# Reading a minibinder interface through its mutations

The target is a DUF4296 domain-containing protein from Sphingobacterium.

Target sequence: MKKKLILAMVLAIFAVACNSKKENGVPVVNLEALSAIPLDHSIDALAKGTEFIDVTLPPNARIDELSQKELGLLKAAAYRFYHHVSLADNQYKVDIKDPKSLYISDQVVKAYEQAIVNTNHFADSMAKAGQAIQLPAVNEEYLNKLLK

Starting minibinder: MKIIFHLNFGNVKISADVLDLFLSVVRFYAKSHDPDEVEVYGEASKIPDDELSFIRMKFRFFFDDGDSFYLNIFYDLNTGELFVFYEESESEQ

Predicted structure:
């Protein structure tokens, strides 16, 4: 079998609001896209450590305009956060007992949590429309793509 | 990097703001191959169920190294949320 179909859902970070998206938009980010854009520096120690991470973007920041530093921070935060995300019955579940133990700002944690909720709702809506979309599993191999 | 767009909206009306969101995602994915040039073919459609109210654009990327893939982007007209799916193309056949 030579055909290969890889479905990946981009998790929306810092939502899209009706009629005001440009002013409050944050780049739509997915793990595949984050892992596909190389860094000019290593983030292994940052992603696996306890150094505090905060990513502050301008209200109208576009994902295609991220600096290497901003991209690295996003990748490292995603690496830590998504270790607490599992997939069951085509729904992501977030199980973070102590959010402070991630050493990620509350704003970034809440944005990732909201993106999970929105992604689950979208997947459910598409299934009801007869166009079910399989969400990708979040495992260590998938997360290690972020570090490169 | 240079992106050459070939966009087909058919009968789907898309606001400039929503199009800007779609293209921001397209530009982000274009960087994944660090190309000198990439051609992007985009095709708009509406989901046939009126209760869902999504605008969909499916983009196909052709990179100068011969690689290609699809990017399937949905915009929820009611909530303003984007959902993006990456699909490997049939380039391996």
């Amino acid at each position: 079998m030579k055909k290969k179909l890889i479905l990946a859902m981009v998790l929306a970070i810092f939502a899209v609001a009706c009629n005001s998206k440009k002013e409050n938009g944050v780049p739509v980010v997915n793990l595949e896209a984050l892992s596909a854009i190389p860094l000019d520096h290593s983030i292994d120690a940052l992603a696996k450590g306890t150094e505090f991470i905060d990513v502050t973007l301008p209200p109208n920041a576009r994902i295609d305009e991220l600096s290497q530093k901003e991209l690295g921070l996003l990748k490292a935060a995603a690496y830590r956060f998504y270790h607490h995300v599992s997939l069951a019955d085509n729904q992501y579940k977030v199980d973070i007992k102590d959010p402070k133990s991630l050493y990620i700002s509350d704003q970034v944690v809440k944005a990732y949590e909201q993106a999970i909720v929105n992604t689950n709702h979208f997947a459910d809506s598409m299934a009801k429309a007869g166009q079910a979309i399989q969400l990708p599993a979040v495992n260590e191999e998938y997360l290690n793509k972020l570090l490169k | 990097m240079k992106i050459i767009f070939h966009l087909n909206f058919g009968n789907v009306k898309i606001s400039a703001d929503v199009l800007d969101l779609f293209l921001s995602v397209v530009r982000f994915y274009a960087k994944s191959h660090d190309p000198d040039e990439v051609e992007v073919y985009g095709e708009a459609s509406k989901i046939p169920d009126d209760e869902l109210s999504f605008i969909r654009m499916k983009f196909r990327f052709f990179f100068d190294d011969g690689d290609s893939f699809y990017l399937n982007i949905f915009y929820d007209l009611n909530t303003g949320e984007l959902f993006v799916f990456y699909e490997e193309s049939e380039s391996e056949q």

Every structure and binding outcome here is computed rather than measured.

## Helix 1 and strands 3 and 5

In the binder's helix 1, D20 forms a salt bridge with target R62, while L21 has no steady partner. Could D20E and L21D weaken the interaction with the target?

Prediction: Unlikely; they should strengthen it, and both are kept. The binder shifts, D21 takes over the salt bridge, and E20 rests against R62. Binder F54 also reaches target M126. An acid at position 21 may be well placed for the arginine, though neither mutation is tested alone.

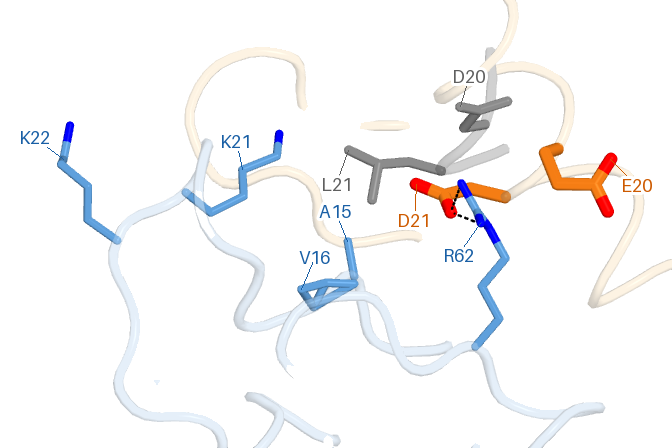
D20E and L21D near target R62, with old side chains in gray, new ones in orange and target residues in blue. Throughout, dashed lines are the polar contacts of just the one model drawn; a bond that most other predictions lack is treated as absent in the text.

Binder F28 in helix 1 lies against target I37, and E81 in strand 5 touches and hydrogen-bonds to target N118. Could F28V and E81L boost binding?

Prediction: Yes, they likely boost it, and both carry forward. In an adjusted pose, V28 meets target I37, I63 and D64, while L81 loses the hydrogen bond but contacts target A12 and N118. Binder S24 and Y29 gain contacts too, so the pair may let the helix settle more favorably.

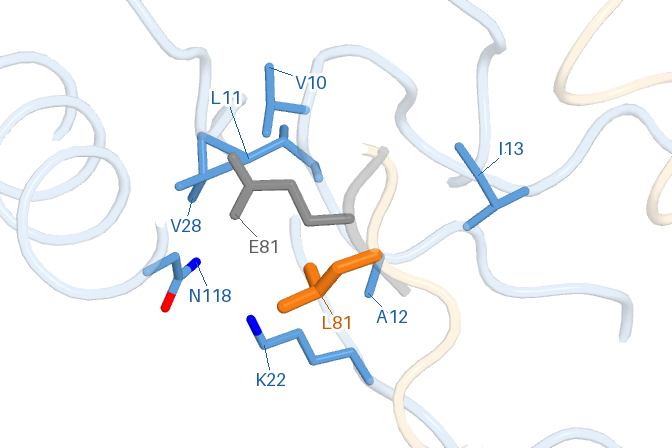
E81L with target A12, N118 and nearby residues.

Binder V28 now sits among target I37, I63 and D64. Does the reversal V28F reduce the binder's affinity?

Prediction: Yes, affinity seems to decrease, so valine stays. F28 keeps those partners and adds target L71, but the binder moves and its Y29 leaves target A33. Valine appears to suit this version of the binder better, even though the ring reaches farther.

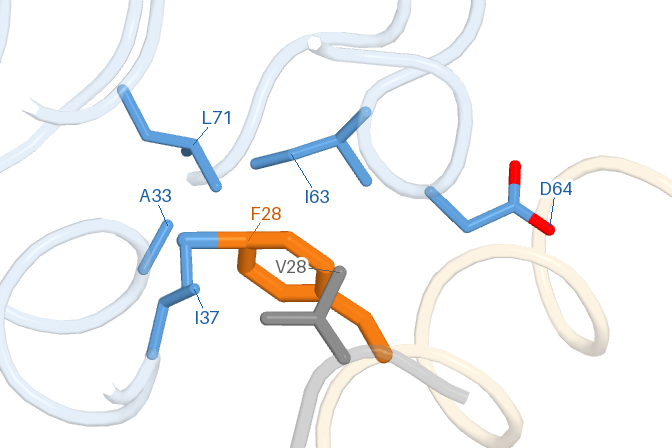
V28F among target A33, I37, I63, D64 and L71.

On binder strand 3, L52 has no steady contact and F54 leans on target F122. If L52Y and F54V were the only differences from the best design so far, would binding remain the same?

Prediction: Yes, it would be expected to stay about the same, and the pair is not adopted. Y52 reaches target S125 and M126, while V54 loses touch with the target. Gaining an aromatic ring at one position may offset losing one at the other.

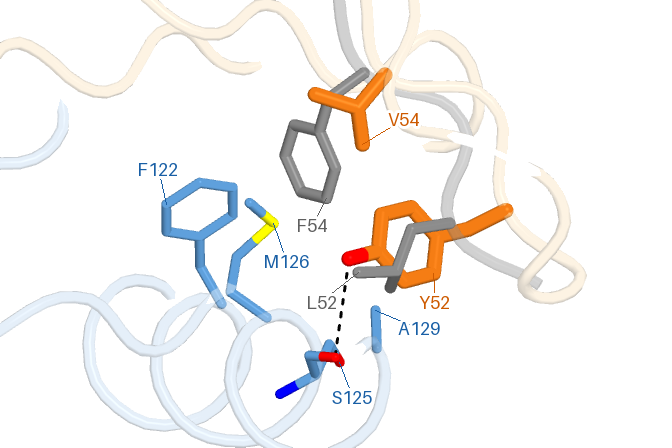
L52Y and F54V beside target F122, S125 and M126.

Binder R27 in helix 1 makes a salt bridge with target D64, and L81 contacts target A12 and N118. Could R27N and L81I weaken the interaction?

Prediction: Yes, they likely weaken it, and neither is kept. N27 offers D64 a neutral hydrogen bond, and I81 only grazes N118. The lost charge pair or the poorer fit of isoleucine could be responsible, despite a new salt bridge from binder E20 to target R62.

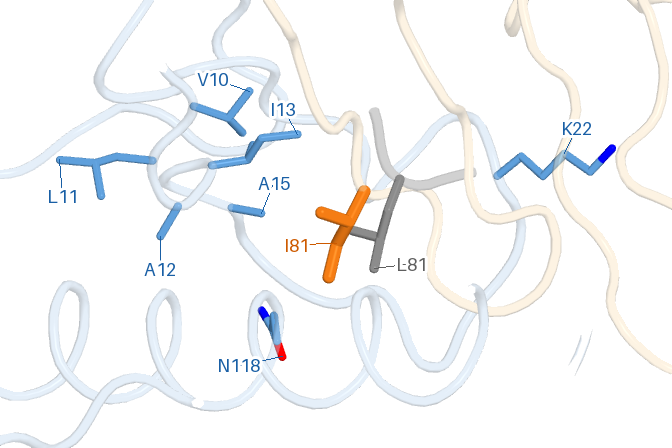
L81I with target A12, N118 and surrounding residues.

Binder V28 still contacts target I37, I63 and D64, while L82 in strand 5 brushes target V10 and L11. Could V28F with L82I boost binding?

Prediction: Yes, the pair likely boosts it and is carried forward. I82 settles on target V29, and F28 on target I37 and D64. As the pose shifts, binder D21, S24 and H33 gain hydrogen bonds to target R62, D64 and the A36 backbone, respectively. Since V28F alone is unfavorable, L82I makes the difference here, perhaps by seating the binder in a way that accommodates the ring.

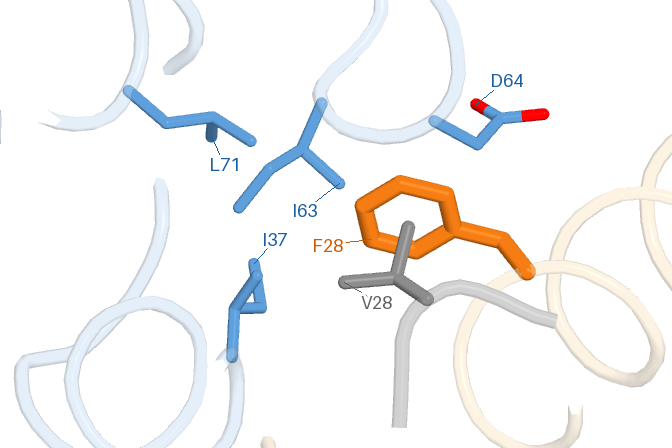
V28F beside target I37, I63, D64 and L71.

## Strands 2 to 4 and the target surface from F122 to I133

Binder I47 in strand 2 rests on target A129. Does I47V reduce the binder's affinity?

Prediction: Yes, affinity seems to fall sharply, and isoleucine is retained. The binder shifts, leaving V47 in faint contact with target Q131. Valine is just one carbon smaller, but that extra reach may matter opposite a side chain as short as alanine.

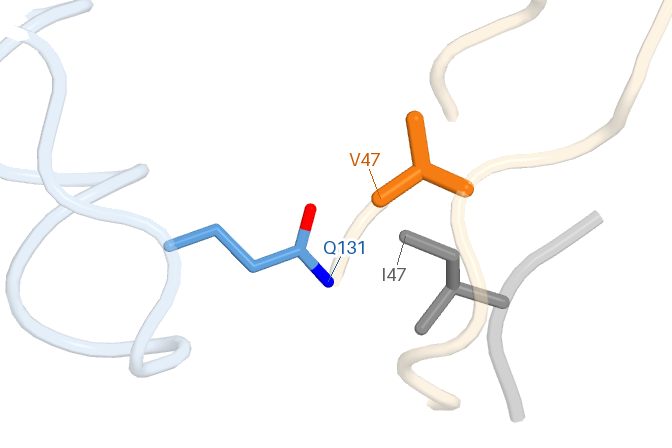
I47V near target Q131, with the old binder overlaid on the new pose.

In the best design so far, binder L52 lies against target F122, S125 and M126. If L52F were the only difference, would binding remain the same?

Prediction: No, it would be expected to increase, and F52 is adopted. The ring keeps the same partners, and binder V25 gains contact with target D64. A larger, flat side chain probably covers the nonpolar surface of F122 and M126 more fully.

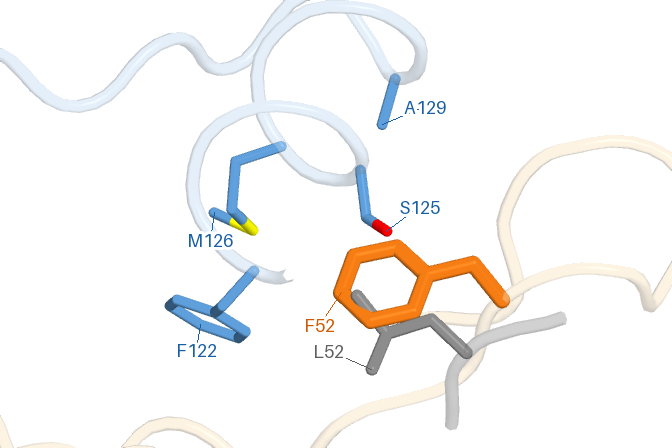
L52F against target F122, S125, M126 and A129.

Binder F52 covers target F122, S125 and M126, while F74 in strand 4 meets target F122, M126 and I133. Could F52L and F74A weaken the interaction?

Prediction: Yes, they likely weaken it greatly, and both rings stay. The binder takes a different pose, with L52 touching only S125 and A74 only F122. Shrinking both side chains probably leaves too little to cover this hydrophobic patch.

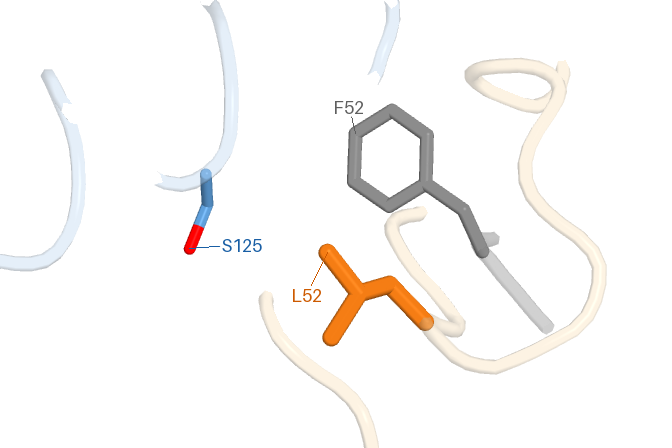
F52L near target S125, with the old binder overlaid on the new pose.

Consider binder F74 alone, set against target F122, M126 and I133. Could F74L boost binding?

Prediction: No, it likely reduces binding severely and is discarded. No reliable pose emerges, so the leucine's contacts cannot be described. The result suggests that being hydrophobic is not enough here, and that the ring's size or shape matters.

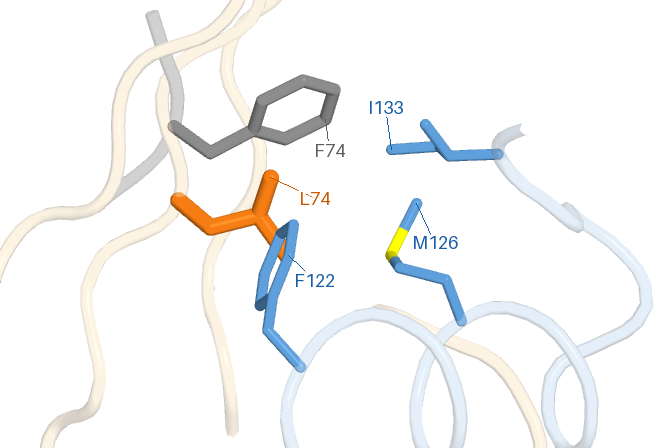
F74L with target F122, M126 and I133, the variant superimposed on the earlier design's pose.

## Strand 5, with helix 1 and strand 3

Binder F85 in strand 5 nestles among target E32, F122, I133 and L135. Does F85N reduce the binder's affinity?

Prediction: Yes, affinity seems to drop steeply, so F85 remains. N85 scarcely reaches E32, and the shifted binder loses helix contacts with target A33 and P38, though it gains others. A small polar amide is probably a poor match for this largely nonpolar site.

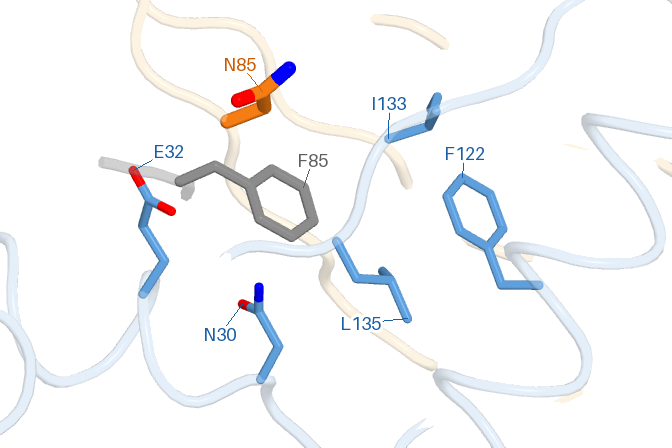
F85N among target N30, E32, F122, I133 and L135.

Binder V84 makes a backbone hydrogen bond to target N30 and touches target E32 and A33, while F52 covers target F122, S125 and M126. If F52N and V84A were the only changes, would binding remain the same?

Prediction: No, it would be expected to decrease greatly, and neither is kept. N52 only skims S125, and A84 lies loosely by target M9, V10 and L11, without the bond to N30. Both mutations remove nonpolar surface, so either could unseat the binder.

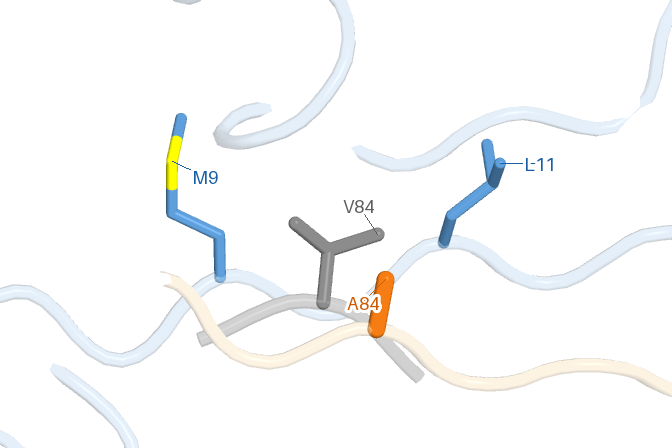
V84A near target M9 and L11, with the old binder overlaid on the new pose.

Binder V25 in helix 1 touches target D64. Binder Y86 contacts target E32, S35, A36 and K145, with a backbone hydrogen bond to E32 and a hydrogen bond to the S35 backbone. Could V25N and Y86E weaken the interaction?

Prediction: Yes, they likely weaken it greatly, and both are dropped. N25 hardly reaches target R62 and D64. E86 keeps the backbone bond to E32 but loses the ring's contacts and brings a negative charge near that acid. Lost packing and repulsion may both contribute.

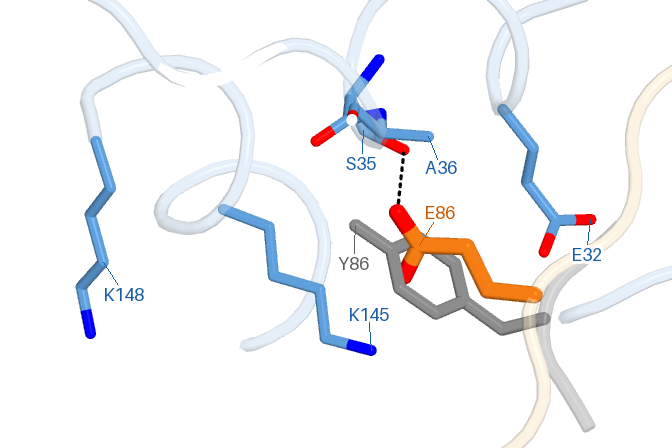
Y86E beside target E32, S35, A36 and K145.

Binder F85 contacts target E32, F122, I133 and L135, and its neighbor Y86 spans target E32, S35, A36 and K145. Could F85L and Y86E boost binding?

Prediction: No, they likely reduce it sharply, so the aromatic pair stays. In a different pose, L85 touches target L7 and I133, and E86 again sits near the like charge of target E32. The rings may help position the strand, though this design cannot separate their roles.

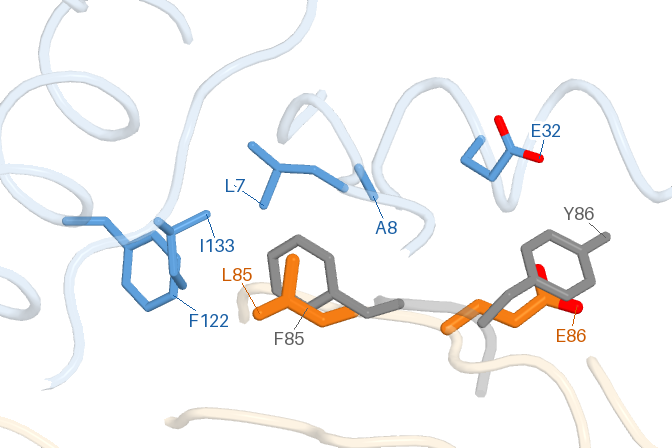
F85L and Y86E near target L7, E32, F122 and I133, with the old binder overlaid on the new pose.

Binder F85 presents its ring to target E32, F122, I133 and L135. Does F85H, which substitutes another ring, reduce affinity?

Prediction: Yes, affinity seems to decrease greatly, and histidine is not adopted. H85 hydrogen-bonds to E32 and still touches I133, but leaves F122 and L135. Together with the asparagine and leucine designs, this suggests that the site favors a ring that is both large and nonpolar.

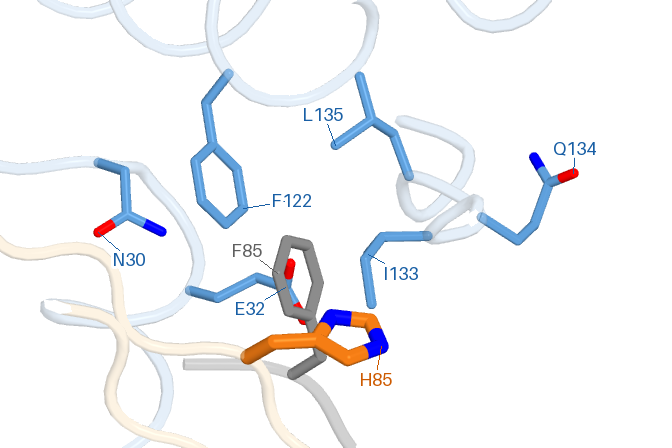
F85H among target E32, F122, I133 and L135.

Binder Y29 in helix 1 lies on target A33, A36 and I37 and hydrogen-bonds to the A33 backbone. Binder V84 engages target N30, E32 and A33. With only Y29D and V84I changed, would binding remain the same?

Prediction: No, it would be expected to fall steeply, and neither carries forward. The binder docks differently, with D29 just brushing target M9 and I84 on target A12. Aspartate probably cannot replace the tyrosine's broad surface, and isoleucine may fit the valine's site poorly.

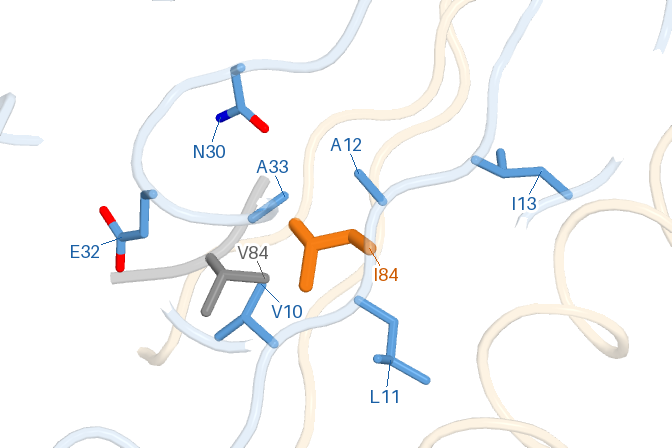
V84I with target A12, N30, E32 and A33.

Binder F83 contacts target N30, N118, T119 and F122, while V84 engages target N30, E32 and A33. Could F83I and V84L weaken the interaction?

Prediction: Yes, they likely weaken it severely, and both are set aside. The pose changes, I83 retains only F122, and L84 makes glancing contacts without the backbone bond to N30. Both replacements are hydrophobic, which points to shape as the problem at one or both positions.

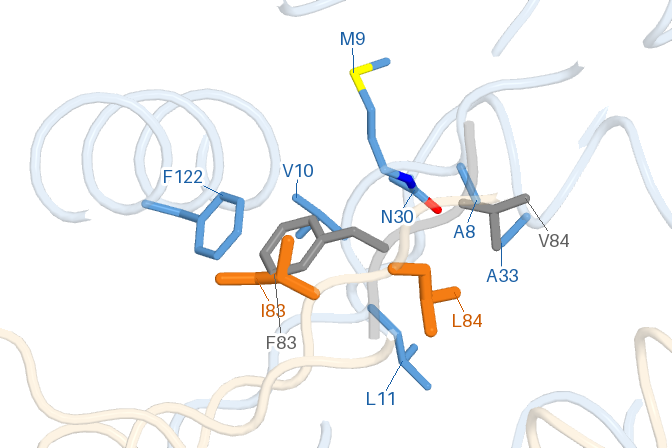
F83I and V84L near target V10, L11, N30, A33 and F122.

Binder S24 in helix 1 hydrogen-bonds to target D64, and Y86 lies across target E32, S35, A36 and K145. Could S24N and Y86R boost binding?

Prediction: No, they likely reduce it, and neither is kept. N24 loses the hydrogen bond. R86 retains the backbone bond and contact with E32 and A36, but gives up S35 and K145 and forms no salt bridge with E32. Arginine's long chain may replace only part of the tyrosine's surface, although S24N could also explain the loss.

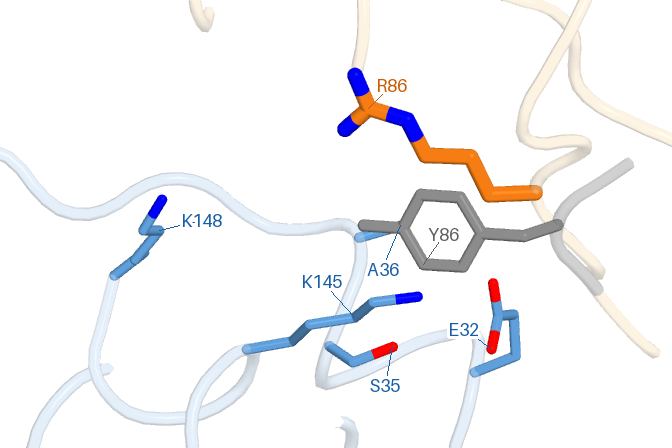
Y86R beside target E32, S35, A36 and K145.

## The whole interface

The best design overall is the one made by L52F. It carries D20E, L21D, L52F, E81L and L82I, with position 28 back at phenylalanine. It has a confidently modelled interface and is predicted to bind far better than the start.

Final sequence: MKIIFHLNFGNVKISADVLEDFLSVVRFYAKSHDPDEVEVYGEASKIPDDEFSFIRMKFRFFFDDGDSFYLNIFYDLNTGLIFVFYEESESEQ

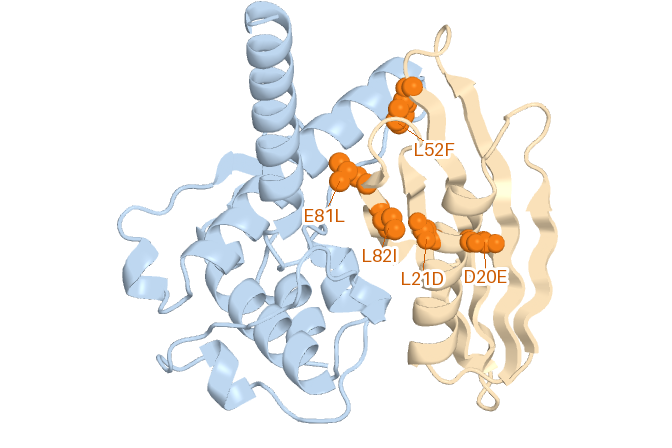
The final complex, with the target in pale blue, the binder in pale orange and side chains that differ from the start as orange spheres.

The predictions favor large nonpolar rings at binder positions 52, 74 and 85, which together cover target F122, M126, I133 and L135, and isoleucine over valine at 47, opposite target A129. Single mutations support each choice.

Paired mutations suggest keeping binder F83, V84 and Y86, which combine close packing with backbone hydrogen bonds around target N30 and E32. They also favor binder Y29 against target A33, and the small S24 and V25 by target D64. Leucine at 81 and acids at 20 and 21 belong to favorable pairs, though the acids make no steady contact in the final model. Position 28 depends on context, with phenylalanine faring better alongside I82.

The changes to avoid, by these predictions, are smaller or polar side chains on the hydrophobic patch and an acid facing target E32. Even mild swaps deserve caution at binder positions 47, 74, 83 and 84, where shape appears to matter as well as hydrophobicity.